Reviewing a minibinder against the endo-arabinase surface

The most distinctive residue of this site is an isoleucine, a greasy side chain on a strand whose neighbors are mostly small or polar. Around it lie a helix rich in charge and loops carrying glycines, an arginine and a tyrosine. The target is an endo-arabinase from Flavobacterium, and the sequence used may be one domain of it.

Target sequence: MNWKISICLLISLFAMESKAQNSEQENIKKLLEKESATYRSGDSKAHASCWHIQPYSRILVSTTDGNTYDIPPAEMVKISEDNTPRGGSSINTNYKISINGKTAWVSHNEESTAKDGTISYSYEIRLLEKIKKEWKLVGQSIHMYKKK

The isoleucine is I91. The binder is a minibinder of 87 residues.

Starting binder: MEVEFELEKNGKSISVEFKPKSLEEAFKNFEEVEKEFEKFLKELGEDPSLASKIMKSAKKALKKYGGDIDAVRFFAPDITVIFRYKK

A model of the two together, with the target as the first chain:
Amino acid sequence: MNWKISICLLISLFAMESKAQNSEQENIKKLLEKESATYRSGDSKAHASCWHIQPYSRILVSTTDGNTYDIPPAEMVKISEDNTPRGGSSINTNYKISINGKTAWVSHNEESTAKDGTISYSYEIRLLEKIKKEWKLVGQSIHMYKKK
Amino acid sequence: MEVEFELEKNGKSISVEFKPKSLEEAFKNFEEVEKEFEKFLKELGEDPSLASKIMKSAKKALKKYGGDIDAVRFFAPDITVIFRYKK
């Protein structure tokens, strides 16, 4: 009699869990978009609020000319008016998101267009932790490449 | 499919969302978004012609990446625009 009812209940619980997972993925994407937007607009307080800086936090950047930079996030959240791009655009594609409880990592592609029209491409990895119901960045790796 | 635009300046924002049945319908809806953005920009004392520039950039991005796009961000001095396309 009732194992079919149990199957329907399991399907409903499974659908609710899938919906919650999609919501967390969207929250993570919005956090990453806010972080990029506030950096480019020069809103230092809002930009810094996207980070939860930890002793293990770092930003690694590999540039197309072969240089590698190890930027502590404390330097990235201190945006001066002189150093913000204040223009341009970016396009994010190919999001891949892995969430495990209160930790997550994301990979994505980015096409960035500077204010002067210069286009750059990167593969990015973002490391996140959930703090008091909000996702925050704890690390980032940026691997710039030339599109042939 | 869902399409969302957000425009923000100085803590004030406008968000326009619609659920087109096709990509072609989404492009038609961009005209309505442009008008809403023009109105919002005028209220802020900004150049409303920026709205046309934003829509042109969003269409170009969709034509280049199609359904593989998750977000496009557009920045002008002190103005942030985010366009999202969810399949």
């Amino acid at each position: 009699m009732n194992w079919k009812i149990s199957i329907c209940l399991l399907i409903s619980l499974f659908a609710m869990e899938s919906k919650a997972q999609n919501s967390e993925q969207e929250n993570i994407k919005k956090l990453l978009e806010k972080e990029s937007a506030t950096y480019r607009s020069g809103d230092s307080k809002a930009h810094a609020s996207c980070w939860h800086i930890q002793p293990y936090s770092r930003i690694l950047v590999s540039t197309t000319d072969g240089n590698t930079y190890d930027i502590p996030p404390a330097e990235m959240v201190k945006i001066s008016e002189d150093n913000t791009p204040r223009g341009g655009s970016s396009i994010n594609t190919n999001y891949k998101i892995s969430i495990n409880g209160k930790t997550a990592w994301v990979s994505h592609n980015e096409e960035s267009t500077a204010k002067d029209g210069t286009i750059s491409y990167s593969y990015e990895i973002r490391l996140l932790e959930k703090i008091k119901k909000e996702w925050k960045l704890v690390g980032q790796s940026i691997h710039m490449y030339k599109k042939k | 499919m869902e399409v969302e635009f957000e425009l923000e300046k100085n803590g004030k924002s406008i968000s326009v969302e619609f659920k087109p049945k096709s990509l072609e319908e989404a492009f038609k809806n961009f005209e309505e978004v442009e008008k809403e953005f023009e109105k919002f920009l005028k209220e802020l004392g900004e150049d409303p012609s920026l709205a046309s520039k934003i829509m042109k950039s969003a269409k170009k991005a969709l034509k280049k990446y199609g359904g593989d796009i998750d977000a496009v961000r557009f920045f002008a001095p002190d103005i942030t625009v985010i366009f999202r396309y969810k399949k």

In the starting model, binder residues A61, Y65, I69 and V72 packed against I91. Binder K64 paired with target E111, D70 with K29, D78 with R86, and R84 with E33. Binder strand residues 70 to 73 also hydrogen-bonded, backbone to backbone, with target N92 and S90. This design was the first incumbent, meaning the best so far, and each candidate was built on the incumbent of its moment. Nothing here was measured: the structures are models, and every binding change reflects how a structure prediction model rated that variant's interface.

The first candidate carried K64Y+T80E, and computed binding went down sharply, so the incumbent stayed. K64, on binder helix 2, had formed a salt bridge with target E111 while sitting near the like-charged K147. T80, on strand 4, had only grazed A37 and S41. The variant's contacts could not be modelled reliably. Tyrosine has no positive charge to offer E111, which may have contributed, though the pair cannot be separated.

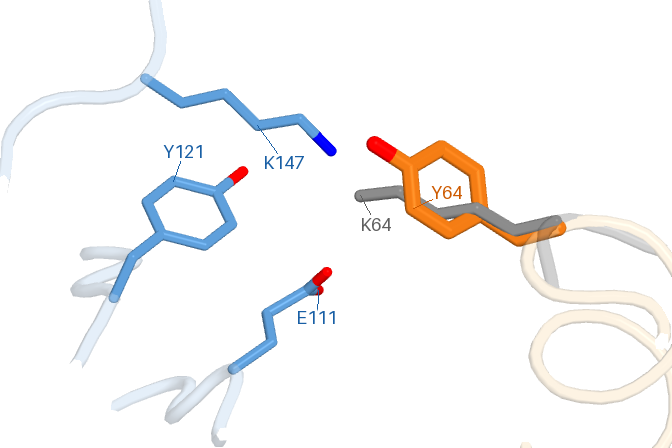
K64Y laid onto the earlier design's pose, with the old side chain gray, the new one orange and target residues E111, Y121 and K147 blue. Only one of the repeated predictions is pictured each time, with dashes for its possible hydrogen bonds; the text goes by what most predictions agree on, which may be fewer bonds.

The next candidate combined F74I+D78E+R84K, and predicted affinity decreased; the design was not adopted. F74 had lain lightly against target G88 and S89, D78 had paired with R86, and R84 had packed on K30 and bridged to E33. Two of the three changes kept their charge, so lost charge is not an obvious explanation. With no dependable pose for the variant, the cause stayed open.

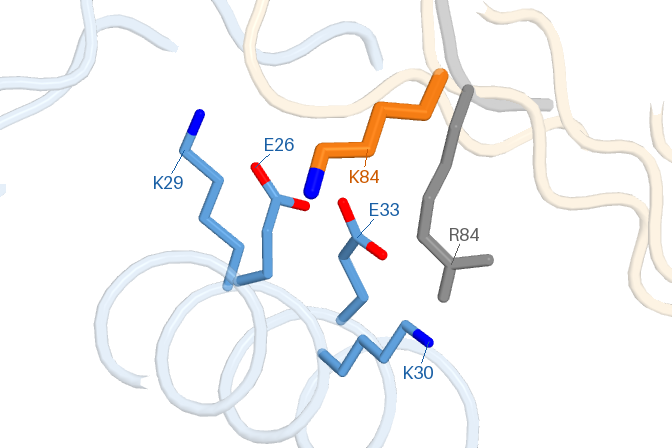
R84K laid onto the earlier design's pose, near target residues E26, K29, K30 and E33.

Y65K+D70F followed, and the pair was predicted to diminish binding, leaving the incumbent in place. Y65, on helix 2, had packed on target I91, T93 and E111 and hydrogen-bonded to E111. D70, at the start of strand 3, had bridged to K29, packed on Y95 and shared a backbone hydrogen bond with N92. The new contacts were not predicted with confidence. Phenylalanine cannot replace aspartate's charge beside K29, a plausible part of the loss.

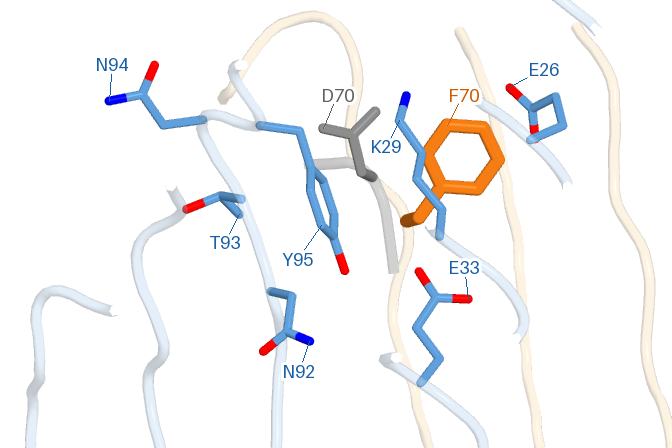
D70F near target residues E26, K29, E33, N92, T93, N94 and Y95.

The candidate with V72T+D78L was predicted to be strongly harmful, and neither change was kept. V72 had packed on target I91 from strand 3, while D78 had held a salt bridge with R86 from a loop. No trustworthy interface emerged for the variant. Leucine cannot make that charge pair and threonine is more polar than valine, so either change could have weakened the fit.

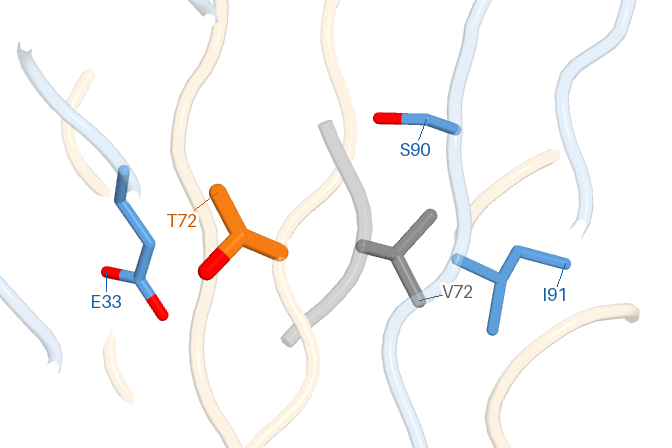
V72T laid onto the earlier design's pose, near target residues E33, S90 and I91.

With V72P+R73N+I82M, computed binding fell a long way, and the incumbent held. V72 had touched I91; R73 had packed on target S36 and joined S90 through a backbone hydrogen bond; I82, on strand 4, had packed on E33. The replacement contacts were too uncertain to read. Proline is usually a poor fit within a strand, which may have mattered, but the trio does not show what R73N or I82M did alone.

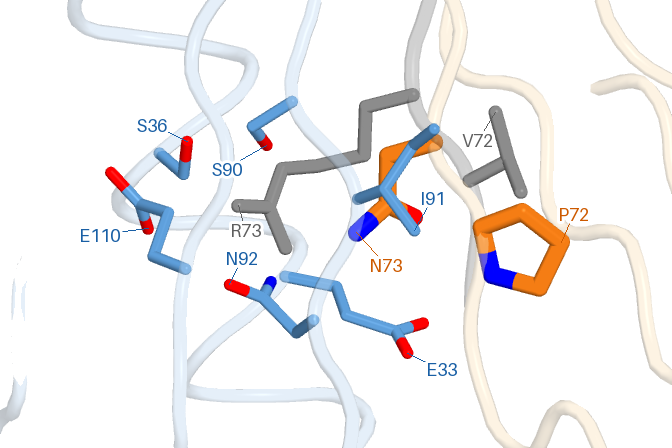
R73N and V72P near target residues E33, S36, S90, I91, N92 and E110.

A61F+F75Y came next and was predicted to be harmful, so it was set aside. A61 had been a small contact on target I91. F75, on strand 3, had packed against R40, G87, G88 and S89. The model gave no firm placement for either new ring. A phenylalanine is much larger than alanine and may have crowded I91, but the tyrosine came with it.

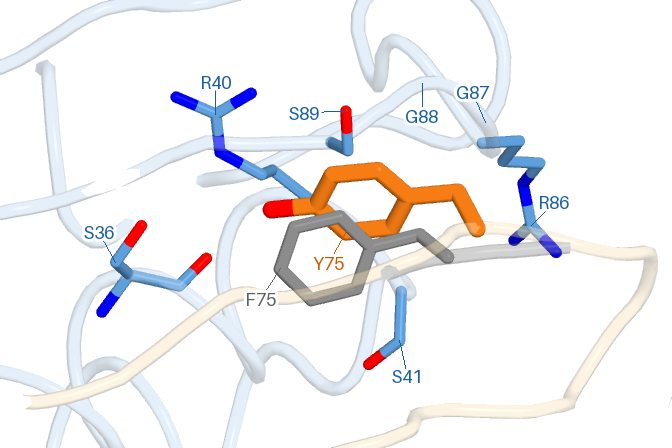
F75Y laid onto the earlier design's pose, near target residues S36, R40, S41, R86, G87, G88 and S89.

The single change R84D caused a large predicted drop in affinity, and the incumbent remained. R84 had packed on target K30 and paired with E33 from strand 4. Although the variant's own contacts were unclear, the change stood alone, so the loss belongs to it. The likely reason is charge: aspartate would repel E33 where arginine attracted it.

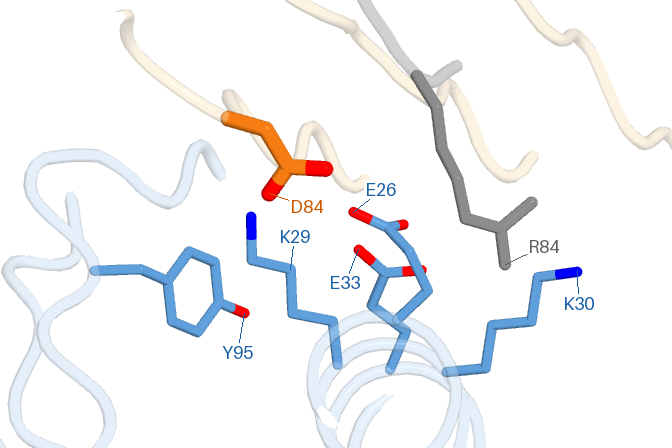
R84D laid onto the earlier design's pose, near target residues E26, K29, K30, E33 and Y95.

A61R+V72I+K86W was also predicted to diminish binding and was not carried forward. A61 and V72 had both packed on target I91, and K86, near the binder's end, had just reached E26. The altered interface could not be resolved. Arginine brings charge to a greasy contact and tryptophan removes it near an acid, so both are possible contributors; V72I was a mild change in character.

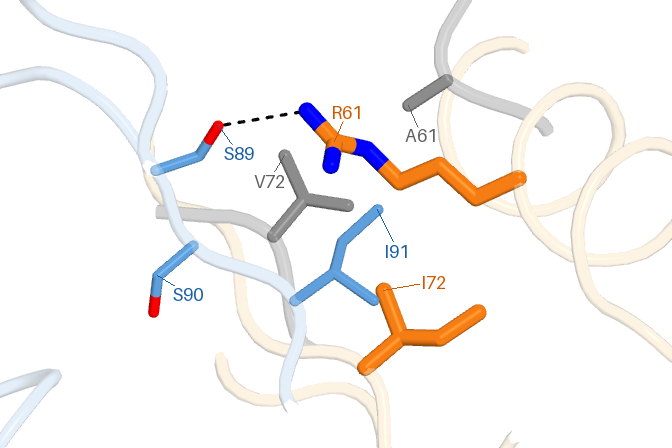
A61R and V72I near target residues S89, S90 and I91.

Next came D68E+F74M, and predicted affinity increased greatly, making this design the new incumbent. D68, in a loop, had only brushed target T93 and N94; E68 formed a salt bridge with K29. F74 had skimmed G88 and S89; M74 packed on R40, S41 and G87 and shared a backbone hydrogen bond with G88. The modelled pose also shifted. D70 gained packing on E33, despite their like charges, and a hydrogen bond from its backbone to N92. A71 lost its contacts with E33 and N92, and V72 lost I91. The new contacts of E68 and M74 probably outweighed those losses, but the gain belongs to the pair.

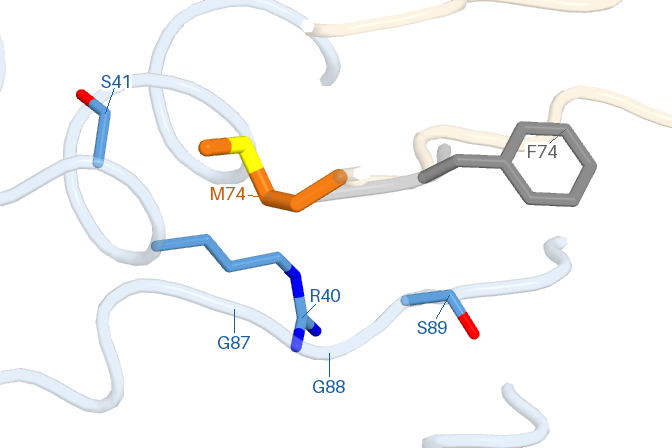
F74M near target residues R40, S41, G87, G88 and S89.

On that incumbent, M74K+P77F+I82F was predicted to be badly harmful, so M74, P77 and I82 stayed. M74 had packed on target R40, S41 and G87, and I82 on E33, while P77 had no steady contact. The variant's pose was unreliable. Lysine near R40 would set two positive charges close together, one possible reason among three simultaneous changes.

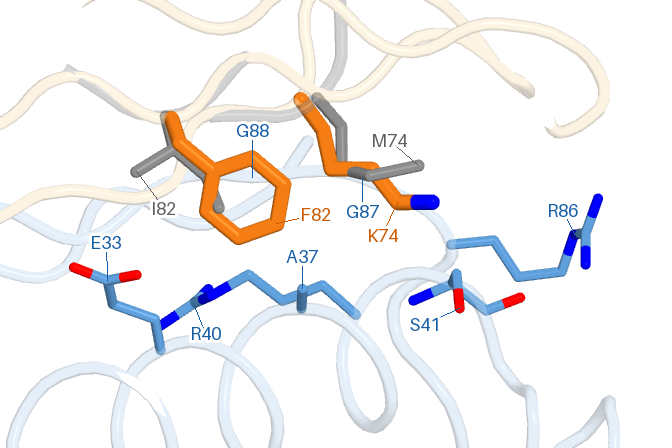
M74K and I82F laid onto the earlier design's pose, near target residues E33, A37, R40, S41, R86, G87 and G88.

D70K, tried alone, sent computed binding down by a large margin, and D70 was retained. In this incumbent D70 sat near the like-charged target E33, packed on E33 and Y95, and hydrogen-bonded with N92 through its backbone. A lysine might have been expected to suit E33 better. The prediction went the other way, and without a confident pose the contacts do not explain why.

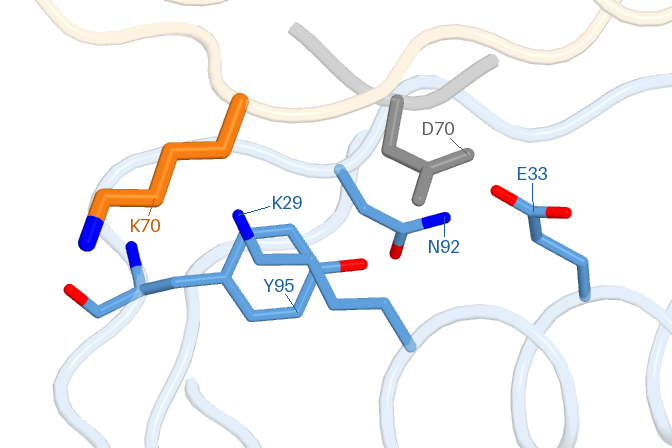
D70K laid onto the earlier design's pose, near target residues K29, E33, N92 and Y95.

The change K86R was predicted to boost binding, a plain gain, and it became part of the incumbent. Both K86 and R86 bridged to target E26 while lying near the like-charged K29. Elsewhere, R84 gained packing on K30, another like-charged neighbor, and D70 lost its packing on E33 and its own backbone's hydrogen bond to N92. Arginine spreads its charge over a broader group than lysine, which may have suited this crowded patch.

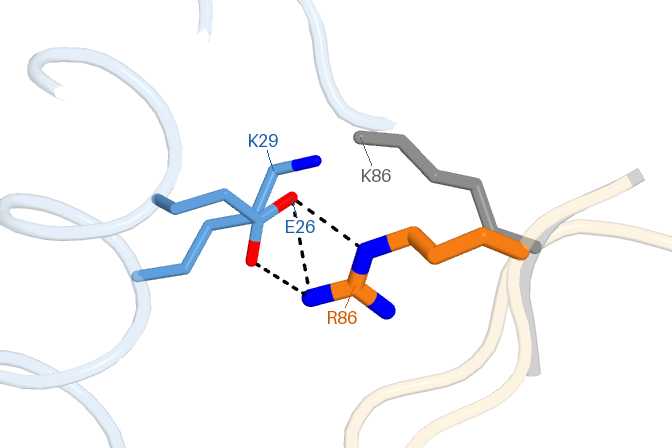
K86R near target residues E26 and K29.

F75G was tested by itself, and it was predicted to be severely harmful; F75 was kept. In this incumbent's pose, F75 had no steady contact with the target, and the variant gave no reliable contacts either. A lost contact therefore cannot account for the drop. Glycine removes the whole aromatic side chain and loosens the backbone, so the strand itself may have suffered.

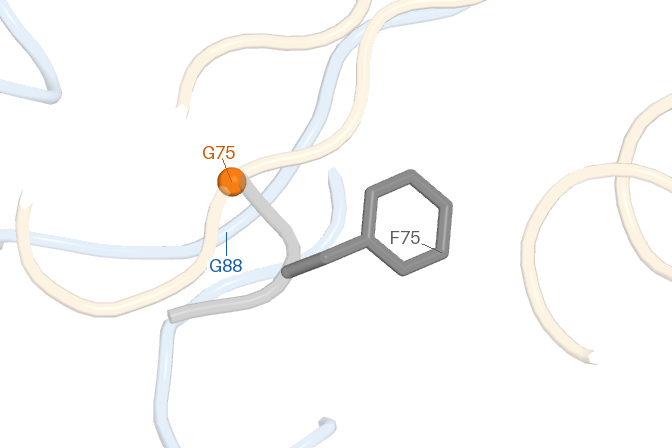
F75G laid onto the earlier design's pose, near target residue G88.

P77G, also a lone change, brought a large decrease in predicted affinity, and the incumbent kept its proline. Residue 77, in a loop, grazed target R86 both before and after. The pose moved, however: A61 gained packing on I91, and E68 gained T93 and a backbone hydrogen bond with N94, but lost its salt bridge with K29. D70 moved away from E33, and A71 no longer packed on I91. These mixed changes do not explain the size of the loss.

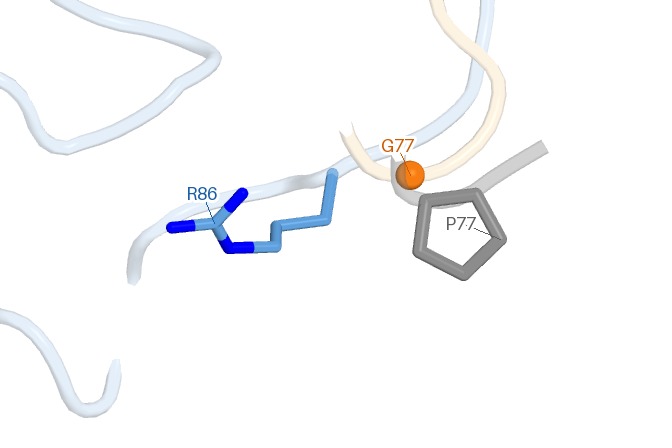
P77G near target residue R86.

K64L+Y65K+A71S lowered computed binding considerably, and none of the three changes was adopted. K64 had paired with target E111 and hydrogen-bonded to Y121; Y65 had packed on I91 and T93 and hydrogen-bonded to E111; A71 had packed on I91. The new arrangement was not modelled with confidence. Leucine cannot carry lysine's charge to E111, a likely contributor that the group does not isolate.

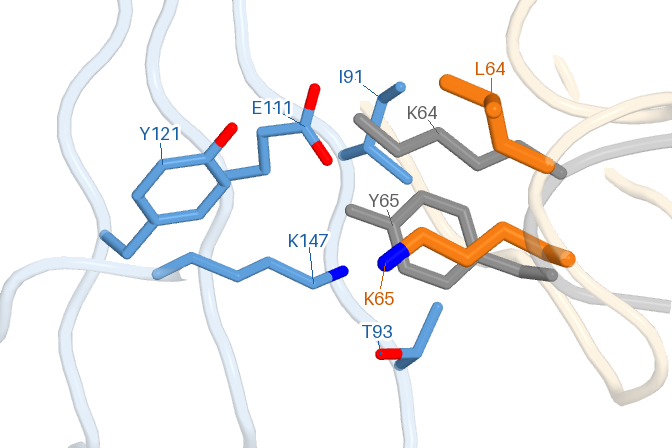
Y65K and K64L near target residues I91, T93, E111, Y121 and K147.

With I69L+R73N+P77G, predicted affinity rose strongly, and all three changes entered the incumbent. L69 made the same light contacts as I69, with target I91, N92 and T93. R73 had packed on S89; N73 packed on A37 and formed a backbone hydrogen bond with S90. G77 had no steady contact. In the shifted pose A61 packed on I91, and E68 packed on N94 and joined it through a backbone hydrogen bond. Lost were K64's hydrogen bond to Y121, E68's salt bridge with K29 and D70's closeness to E33. The smaller, uncharged N73 may have helped the strand settle, but the trio shares the gain, and P77G had been harmful alone.

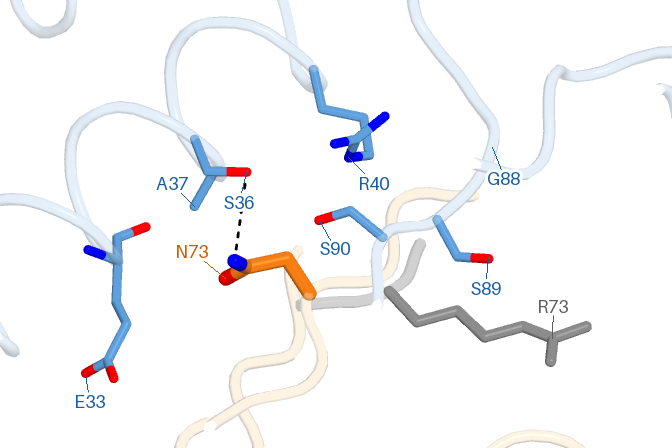
R73N near target residues E33, S36, A37, R40, G88, S89 and S90.

F75Y, now by itself, was predicted to be harmful, though not drastically, and F75 stayed. Both rings packed on target R40, S41, R86 and G87, with the same backbone hydrogen bond to G88. The listed contacts therefore do not explain the loss. The added hydroxyl makes the ring more polar, which may be less welcome here.

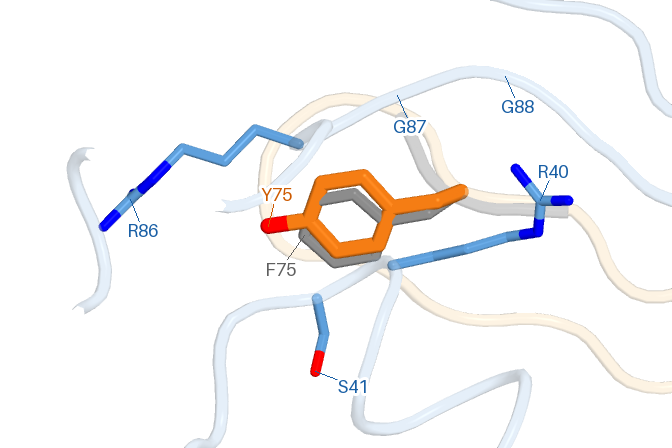
F75Y near target residues R40, S41, R86, G87 and G88.

M74Y+F75N likewise diminished predicted binding, and the incumbent was unchanged. M74 had packed on target S89, whereas Y74 only skimmed G88 and S89. N75 still packed on R40 and G87, and its side chain hydrogen-bonded to the backbone of G87, but contact with S41 and R86 was gone. T80 gained packing on A37, while D78 lost its salt bridge with R86. The thinner packing and lost charge pair probably outweighed the new hydrogen bond.

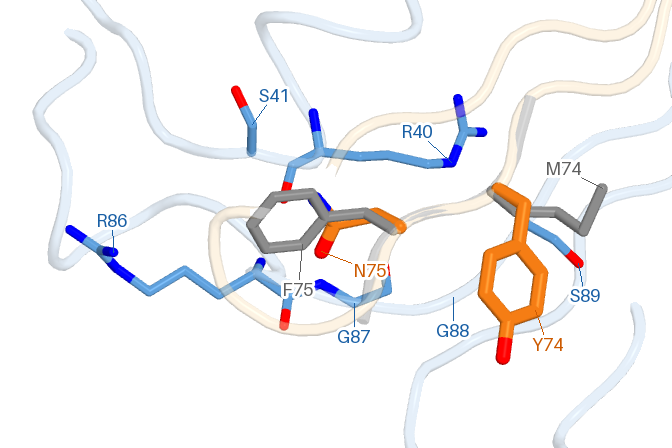
F75N and M74Y near target residues R40, S41, R86, G87, G88 and S89.

L69F, a single change, was predicted to be strongly harmful, so L69 remained. L69 had touched target I91, N92 and T93 lightly; F69 packed firmly on I91. Other contacts appeared too: D70 paired with K29, N73 hydrogen-bonded to E33, and F75 packed on S89. But A61 lost I91, and E68 lost both its packing on N94 and their backbone hydrogen bond. The bulkier ring may have gained its own contact at its neighbors' expense.

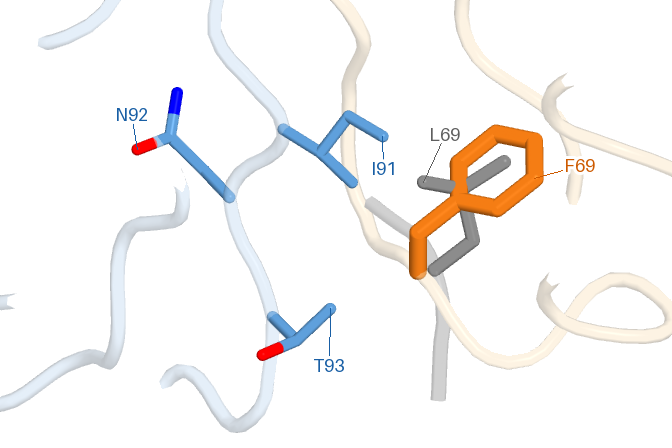
L69F near target residues I91, N92 and T93.

The overall best was thus the design carrying D68E+F74M+K86R+I69L+R73N+P77G, with computed binding far above the start.

Final binder: MEVEFELEKNGKSISVEFKPKSLEEAFKNFEEVEKEFEKFLKELGEDPSLASKIMKSAKKALKKYGGELDAVNMFAGDITVIFRYRK

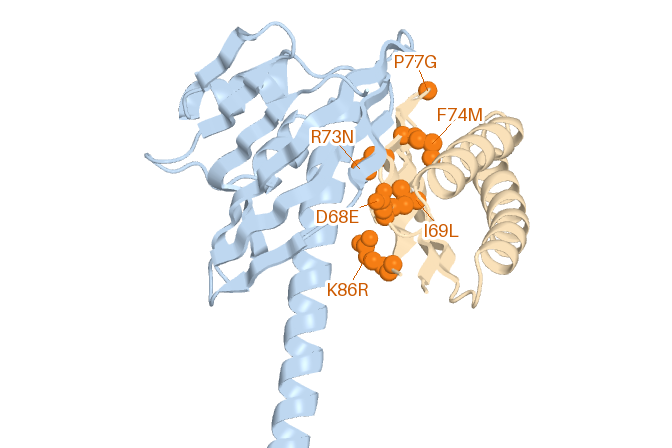
The whole final complex, with the target pale blue, the binder pale orange and the side chains that differ from the start as orange spheres.

What the predictions favored was a binder that kept small or greasy side chains around target I91 and matched the charges around it. At position 61, alanine outlasted phenylalanine and arginine, and at 72, valine outlasted threonine, proline and isoleucine, though always in combinations. At 69, leucine was favored over phenylalanine, a result that stood alone. Lysine at 64 and tyrosine at 65 served E111, and every candidate replacing either one lost predicted affinity, again alongside other changes.

Facing the target's charged helix, position 84 called for a positive side chain near E33: aspartate alone was strongly disfavored, and even lysine arrived in a losing group. Arginine at 86, near E26, was favored over lysine in isolation. Aspartate at 70 should stay, since lysine alone was costly for reasons the contacts left unclear. Aspartate at 78 faced R86, and both groups that replaced it lost.

Along the target's R40 and glycine stretch, phenylalanine at 75 was the clearest need, as glycine and tyrosine each lost alone. Methionine at 74 arrived with glutamate at 68, so their shared gain cannot be divided. Asparagine at 73 and glycine at 77 depended on context: each appeared in both a losing and a winning candidate. The predictions advise against reversing charge at 84, adding bulk at 69, or judging a loop glycine apart from its surroundings.